Designing a minibinder against a scorpion cystatin

The target is a cystatin from the scorpion Hadrurus spadix, possibly one domain of a longer protein. The site combines a largely hydrophobic N-terminal helix with a neighbouring surface of aromatic, aliphatic and charged residues.

Target sequence: MAKITLLLSLIVSISATGEWEQMCKDCKETKKLAVYSTKHISFASNSIFHSKLIEILDAKKQVVAGFNYELIINIGTTVCRKNNTSFEEAQNCSLQTSGYFLTCVANVWERLWLLSTEVTEFRCSPIAYLRMFERD

The starting binder has 87 residues in three helices: SPRKAAVKLLKSFSIDELKFAIDLLKYLLRVLIRILTSLEEKLDDQDDPDSEKAKKLREKIEIIENLIGATQWVLSKAKEIYQEKSQ

In silico complex, binder last:
Amino acid sequence: MAKITLLLSLIVSISATGEWEQMCKDCKETKKLAVYSTKHISFASNSIFHSKLIEILDAKKQVVAGFNYELIINIGTTVCRKNNTSFEEAQNCSLQTSGYFLTCVANVWERLWLLSTEVTEFRCSPIAYLRMFERD
Amino acid sequence: SPRKAAVKLLKSFSIDELKFAIDLLKYLLRVLIRILTSLEEKLDDQDDPDSEKAKKLREKIEIIENLIGATQWVLSKAKEIYQEKSQ
């Protein structure tokens, strides 16, 4: 009982903050969100070719009304066409040799009680400035 | 930090205590969602969206939404810890 009462009081305290928490880049939750964001960006593009996820550069999670996620991902254009390949299959396709990479920042809002996941905003830049990538 | 304290507390739970906490958190989540639905219905019934009553309803809705988010976050952590202890 004392442990449960303390847990409930901590829930109230957590609800009063909008702090961002770093996410593990290799974790299943992070990978799932990154693939989901890549799918949204791929279908929103004018390209006849699917994009695929190359790398998760950063991810963070914020407790608000539900969860806000912000992901920074690298994606690339594959050789697989949207008209004859599913997005899921395209994640195993080769990247185009003449294509370029995009670095995208995607915001995702998840409200599990509504079974709602939505990419609320994304922005992509060709040949993204990634200090850590460039210096390594 | 309250998030770090909650994880530390959950790690102190036995497997049986975690099962109970998880079930309680699921129940709490259902209750909060019913409260939210009721508040949203009351807000939808307001004739003037800028009235003081409408503003107070939106404030309550935000509080309940934040409690739902916090409850889901703690529930997620409790499930992770339960899986770790069950290995």

Binder helices 1 and 3 lie against the target's N-terminal helix, and helix 3 also reaches target Glu21, Phe67 and Trp113. All structures and binding outcomes here are computed predictions, with nothing measured experimentally. Each mutant alters the working design, meaning the best binder so far, and is compared with it.

1. Ala5→Tyr, Ala21→Ile and Asn66→Ile are expected to make a weaker binder. In helix 3, Asn66 packs against target Ser15 and hydrogen bonds to the backbone of target Ala65, a bond isoleucine's side chain cannot make. Both alanines sit near the target's N-terminal helix, where larger residues might crowd it. The mutant cannot be placed reliably, so these explanations are tentative.

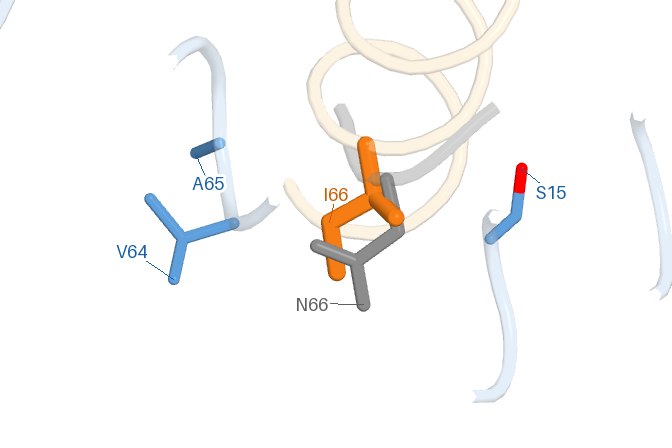
Asn66→Ile beside target Ser15, Val64 and Ala65, with the old side chain gray, the new one orange and target residues blue. Here and below, any dashes link polar atoms that lie close in one sampled model; the discussion ignores those that don't recur across predictions.

2. With Arg3→Met, Gly69→Ser and Val74→Thr, the mutant is expected to be a far stronger binder and becomes the working design. In helix 1, Met3 keeps arginine's packing on target Ile14 and Val63, and trades a salt bridge to target Glu19 for a backbone hydrogen bond. Binder Ser1 now bonds to that glutamate too. In helix 3, Ser69 adds a hydrogen bond to the backbone of target Gly66, while Thr74 preserves valine's packing. The new bonds may together explain the gain.

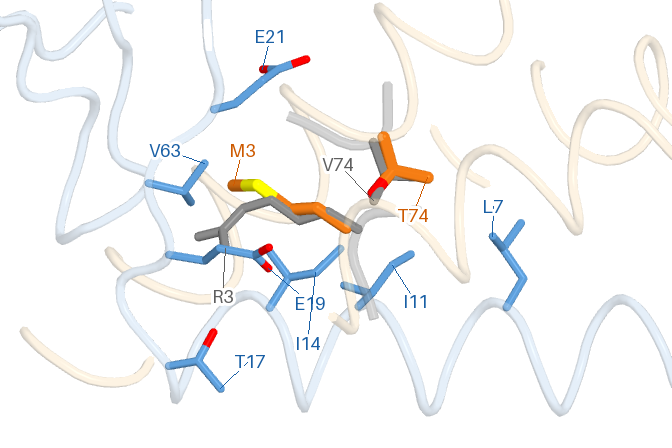
Arg3→Met and Val74→Thr with target Leu7, Ile11, Ile14, Glu19 and Val63.

3. Glu65→Trp and Lys77→Arg, both in helix 3, give what is expected to be a weaker binder. Trp65 extends its packing to target Leu114. Arg77 retains the salt bridge to target Glu21 but brings its positive charge close to target Lys61, a possible source of repulsion.

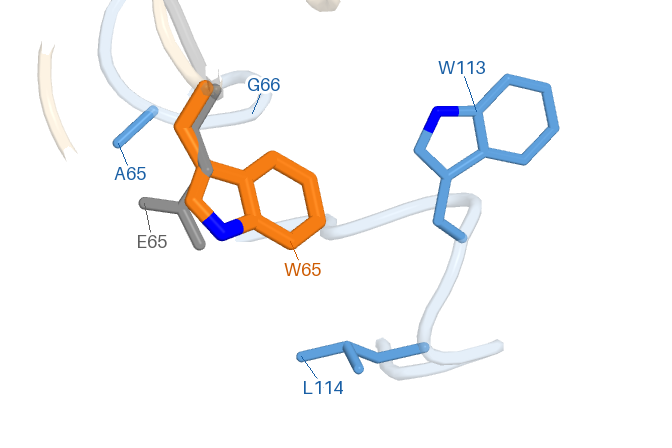
Glu65→Trp beside target Ala65, Trp113 and Leu114.

4. Phe20→Leu and Leu24→Lys, in helix 2, leave predicted binding about the same. The smaller Leu20 loses phenylalanine's packing on target Ile4, which position 24 only grazes before and after. That packing appears dispensable.

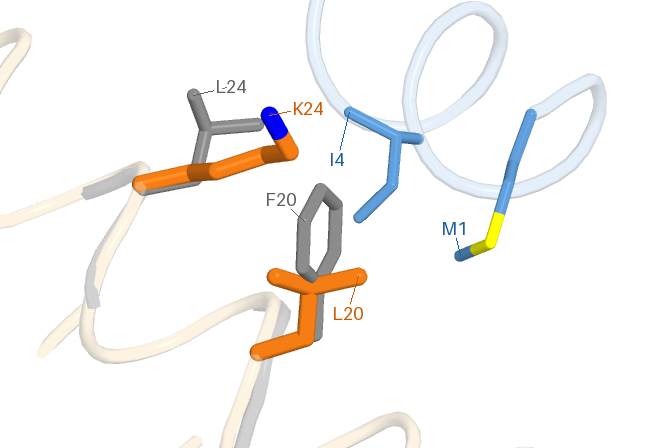
Phe20→Leu and Leu24→Lys near target Met1 and Ile4.

5. Phe13→Met and Leu67→Arg are expected to yield a comparable binder. In the loop after helix 1, Met13 stays against target Lys3 but lets go of target Ile4. Arg67 still packs on target Val12 and now hydrogen bonds to target Ser15, so its long stem and polar tip seem an adequate substitute for leucine.

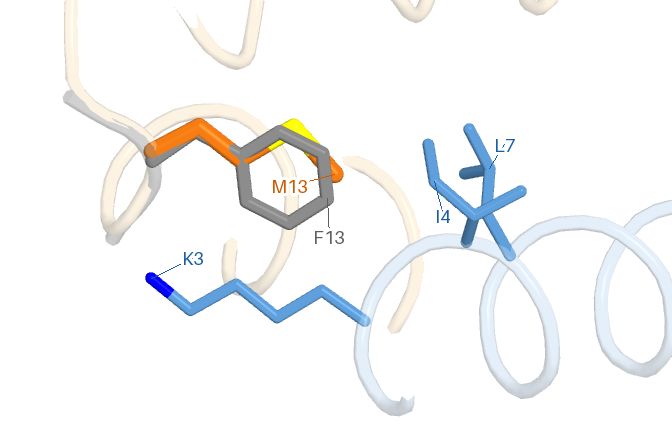
Phe13→Met with target Lys3, Ile4 and Leu7.

6. Ala6→Arg, Leu9→Arg and Asn66→Gln are expected to produce a far weaker binder. In the working design, Ala6 rests on target Leu10, and Leu9 on target Lys3, Leu6 and Leu7. Large charged residues probably suit this greasy stretch poorly, and the longer Gln66 could miss asparagine's hydrogen bond. No trustworthy bound arrangement emerges to check either idea.

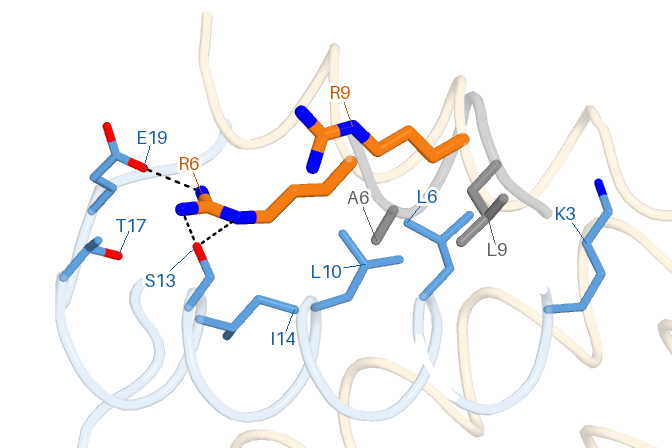
Ala6→Arg and Leu9→Arg with target Lys3, Leu6 and Leu10.

7. Thr37→Lys and Gln72→Ile make an expected stronger binder, and both carry forward. Position 37, in helix 2, has no lasting contact with the target in either form. In helix 3, Ile72 keeps glutamine's packing on target Phe67 and Leu112 and also reaches target Trp113. Matching a nonpolar side chain to this nonpolar patch is the likelier contribution.

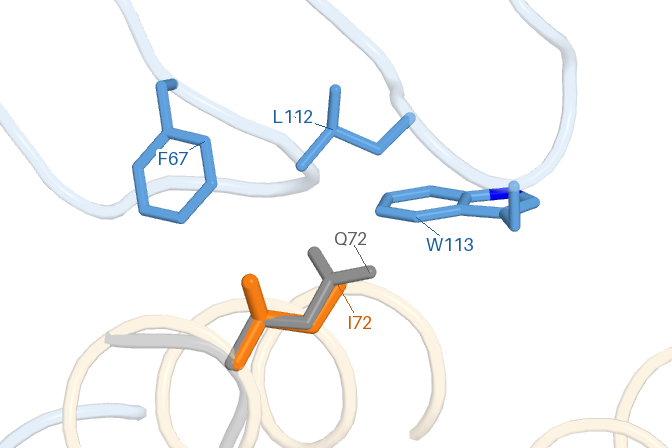
Gln72→Ile among target Phe67, Leu112 and Trp113.

8. After Leu25→Met, Asp45→Ala and Arg58→Ser, expected binding is essentially unchanged. Met25 reaches from helix 2 to target Leu7 and Ile11, while the other two positions remain off the interface. Meanwhile binder Ile72 loses target Trp113 and binder Thr74 loses target Leu7, perhaps offsetting the added packing.

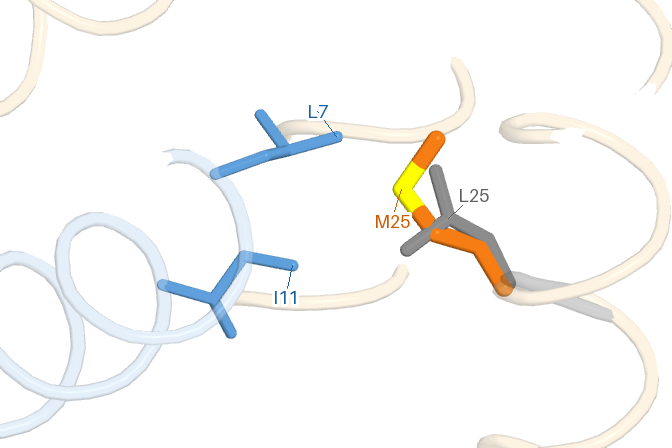
Leu25→Met beside target Leu7 and Ile11.

9. The mutant with Ala21→Lys and Ile72→Ala is expected to be a weaker binder. Ala72 only brushes target Phe67 and Leu112, suggesting that this patch needs more bulk. Lys21 gains packing on target Ile4, but binder Ser12 and Glu17 lose their polar contacts with target Lys3, so either mutation could be responsible.

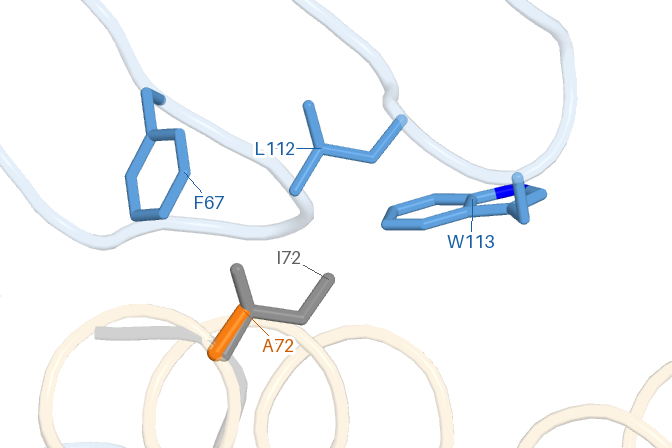
Ile72→Ala with target Phe67, Leu112 and Trp113.

10. From Leu9→Pro, Leu36→Lys and Lys77→Gln, a far weaker binder is expected. Pro9 loses target Lys3 and Leu7, and proline may distort helix 1. Lys36, in helix 2, scarcely meets target Trp113, where leucine packs, and neutral Gln77 gives up the salt bridge to target Glu21. All three could contribute.

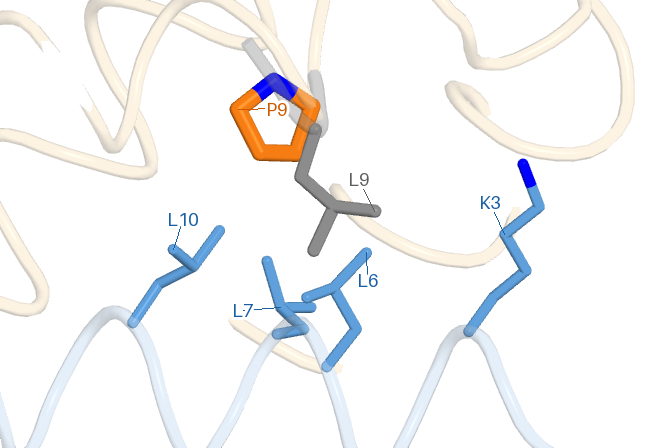
Leu9→Pro along target Lys3, Leu6, Leu7 and Leu10.

11. Leu28→Ile, Ser76→Gln and Glu80→Lys are expected to give a stronger binder, and they join the working design. In helix 3, Gln76 reaches target Lys61 with a hydrogen bond that the shorter serine lacks, a plausible source of the gain. Position 28 still only skims target Leu8, and position 80 has no persistent contact, though its charge reversal could matter. Binder Ile72 loses target Trp113, so that contact seems optional.

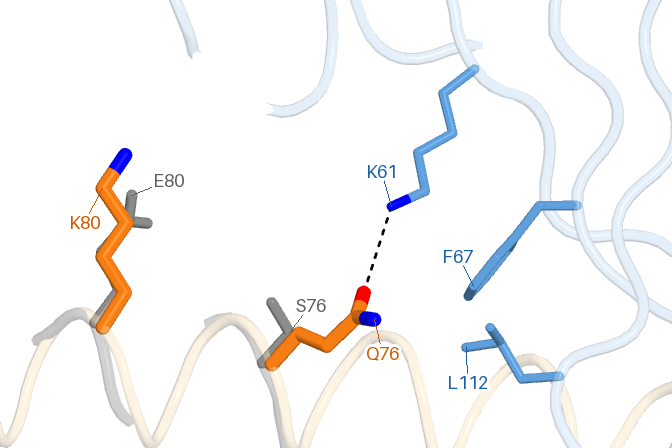
Ser76→Gln and Glu80→Lys with target Lys61, Phe67 and Leu112.

12. Asp23→Gly, Leu25→Met and Gln83→Glu make little difference to predicted binding. Positions 23 and 83 stay clear of the target, and Met25 again packs on target Leu7 and Ile11. That extra packing has now come without a clear benefit in two different mutants.

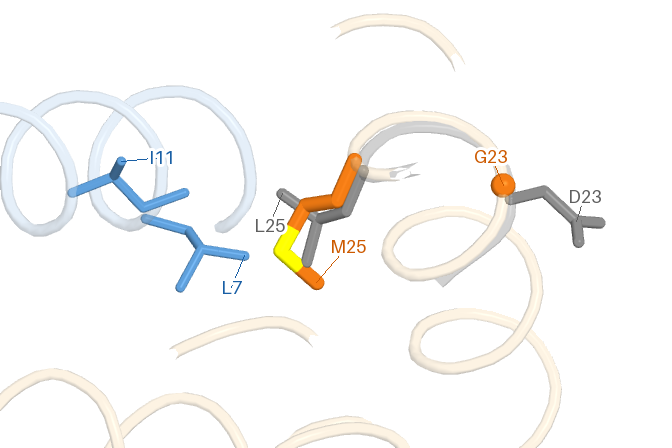
Leu25→Met and Asp23→Gly, shown with target Leu7 and Ile11.

13. With Met3→Tyr, Leu9→Ile and Ser69→Gln, the design is expected to be a much weaker binder. Tyr3 shifts toward target Glu21, Lys61 and Phe67, losing the backbone bond to target Glu19. Ile9 exchanges target Leu7 for Leu10, and Gln69 bonds to the target backbone at Leu112 instead of Gly66. The new contacts may be displacing a better fit.

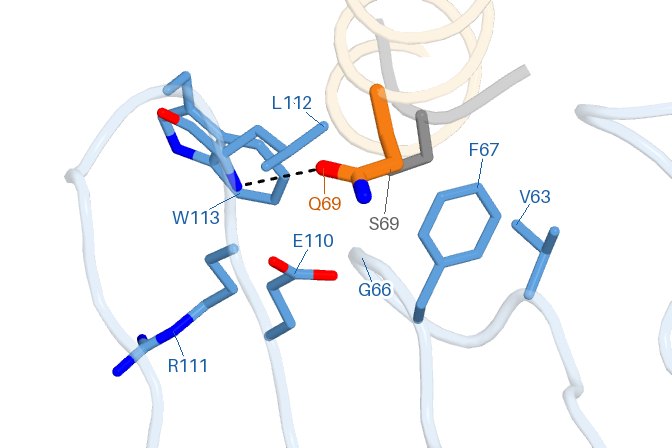
Ser69→Gln among target Gly66, Phe67, Leu112 and Trp113.

14. Pro2→Ala, Glu65→Gln and Ile72→Arg are expected to result in a far weaker binder. At the start of helix 1, Ala2 loses target Ile14 but gains a backbone bond to target Glu19. The other two positions keep their partners, so the contacts explain little. Arginine's charge against target Phe67 and Leu112 is one possible cost.

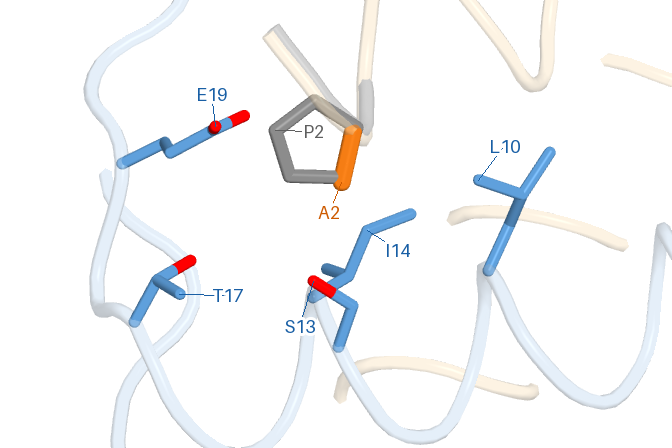
Pro2→Ala near target Ser13, Ile14 and Glu19.

15. For Ser1→Asn, Pro2→Leu and Glu65→Lys, the expectation is a weaker binder. Asn1 keeps the hydrogen bond to target Glu19, Leu2 broadens its packing, and Lys65 still meets target Ala65 and Trp113. These contacts do not account for the decline, although reversing the charge at position 65 might.

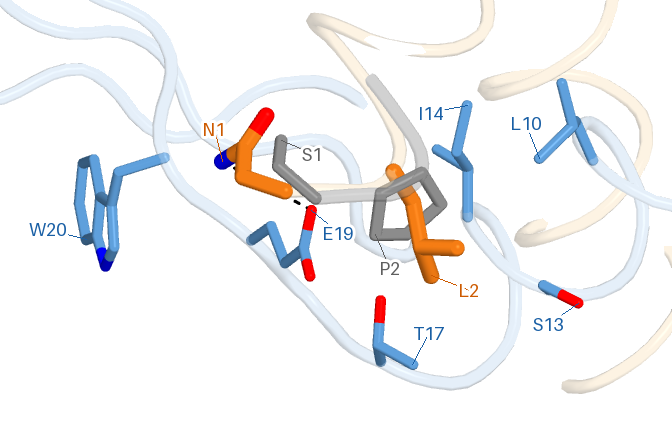
Pro2→Leu and Ser1→Asn with target Ser13, Ile14, Thr17 and Glu19.

16. Pro2→Asn, Ala21→Val and Ile68→Val give a binder of similar expected strength. Asn2 hydrogen bonds to target Glu19 as binder Ser1 stops doing so, possibly an even trade. Val21 remains marginal and Val68 keeps the packing on target Trp113. Binder Glu17 loses its salt bridge to target Lys3 without an evident net cost.

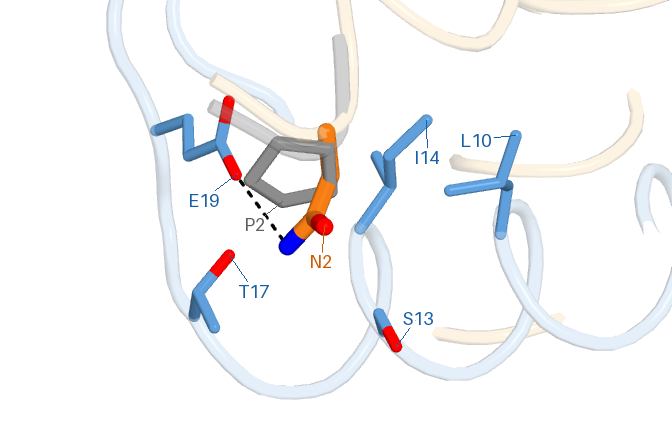
Pro2→Asn beside target Leu10, Ser13 and Glu19.

17. Ser12→Gln, Ile33→Trp and Lys77→Gln are expected to make a far weaker binder. Gln12 retains the backbone bond to target Lys3, and Trp33, in helix 2, still packs on target Trp113. Gln77 again forfeits the salt bridge to target Glu21, the clearest suspect, though tryptophan's bulk may also matter.

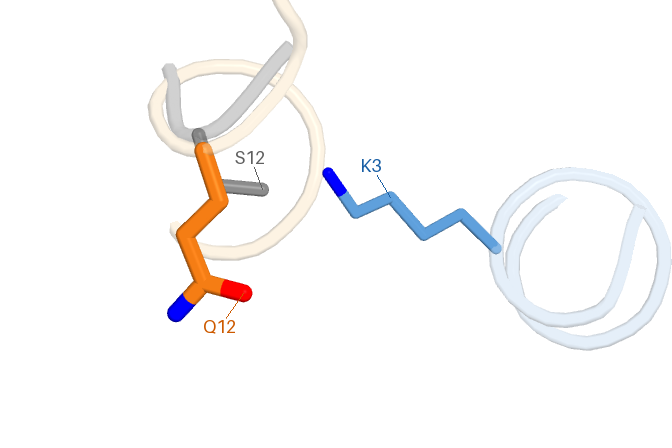
Ser12→Gln next to target Lys3.

The best design overall is mutant 11, which carries Arg3→Met, Leu28→Ile, Thr37→Lys, Gly69→Ser, Gln72→Ile, Val74→Thr, Ser76→Gln and Glu80→Lys. It is expected to be a far stronger binder than the starting design, and its interface is predicted with confidence.

Final sequence: SPMKAAVKLLKSFSIDELKFAIDLLKYILRVLIRILKSLEEKLDDQDDPDSEKAKKLREKIEIIENLISATIWTLQKAKKIYQEKSQ

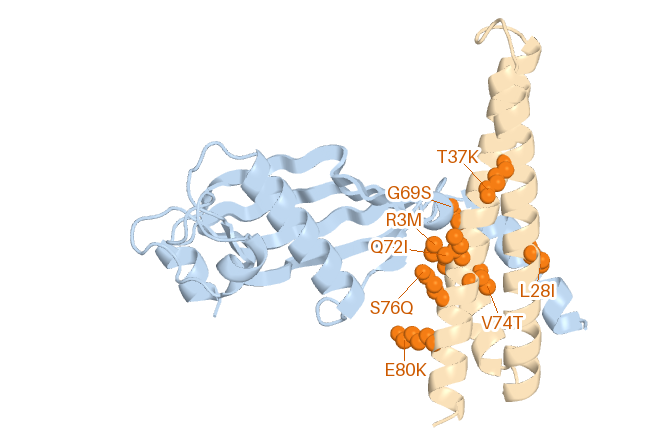
The final complex, with the target pale blue, the binder pale orange and side chains that differ from the start as orange spheres.

What does this target want from a binder? Because the mutations come in groups, individual preferences are inferences. The predictions favor a nonpolar face on binder helix 1, with Met3, a small Ala6 and Leu9 against the target's N-terminal helix. On helix 3 they favor hydrophobic Ile72 against target Phe67 and Leu112, next to binder Trp73, which packs broadly but is never varied.

Around that core, the predictions favor polar side chains of suitable reach: binder Asn66 and Ser69 for the backbone of target Ala65 and Gly66, binder Gln76 for target Lys61, and binder Lys77 for target Glu21.

They argue against charge or proline on the contact face of helix 1, and against alanine or arginine at position 72. Every mutant replacing binder Leu9, Glu65, Asn66 or Lys77 is predicted to bind more weakly. Binder positions 13, 20, 25, 67 and 68 look more forgiving, and extra contact alone is no assurance of stronger predicted binding.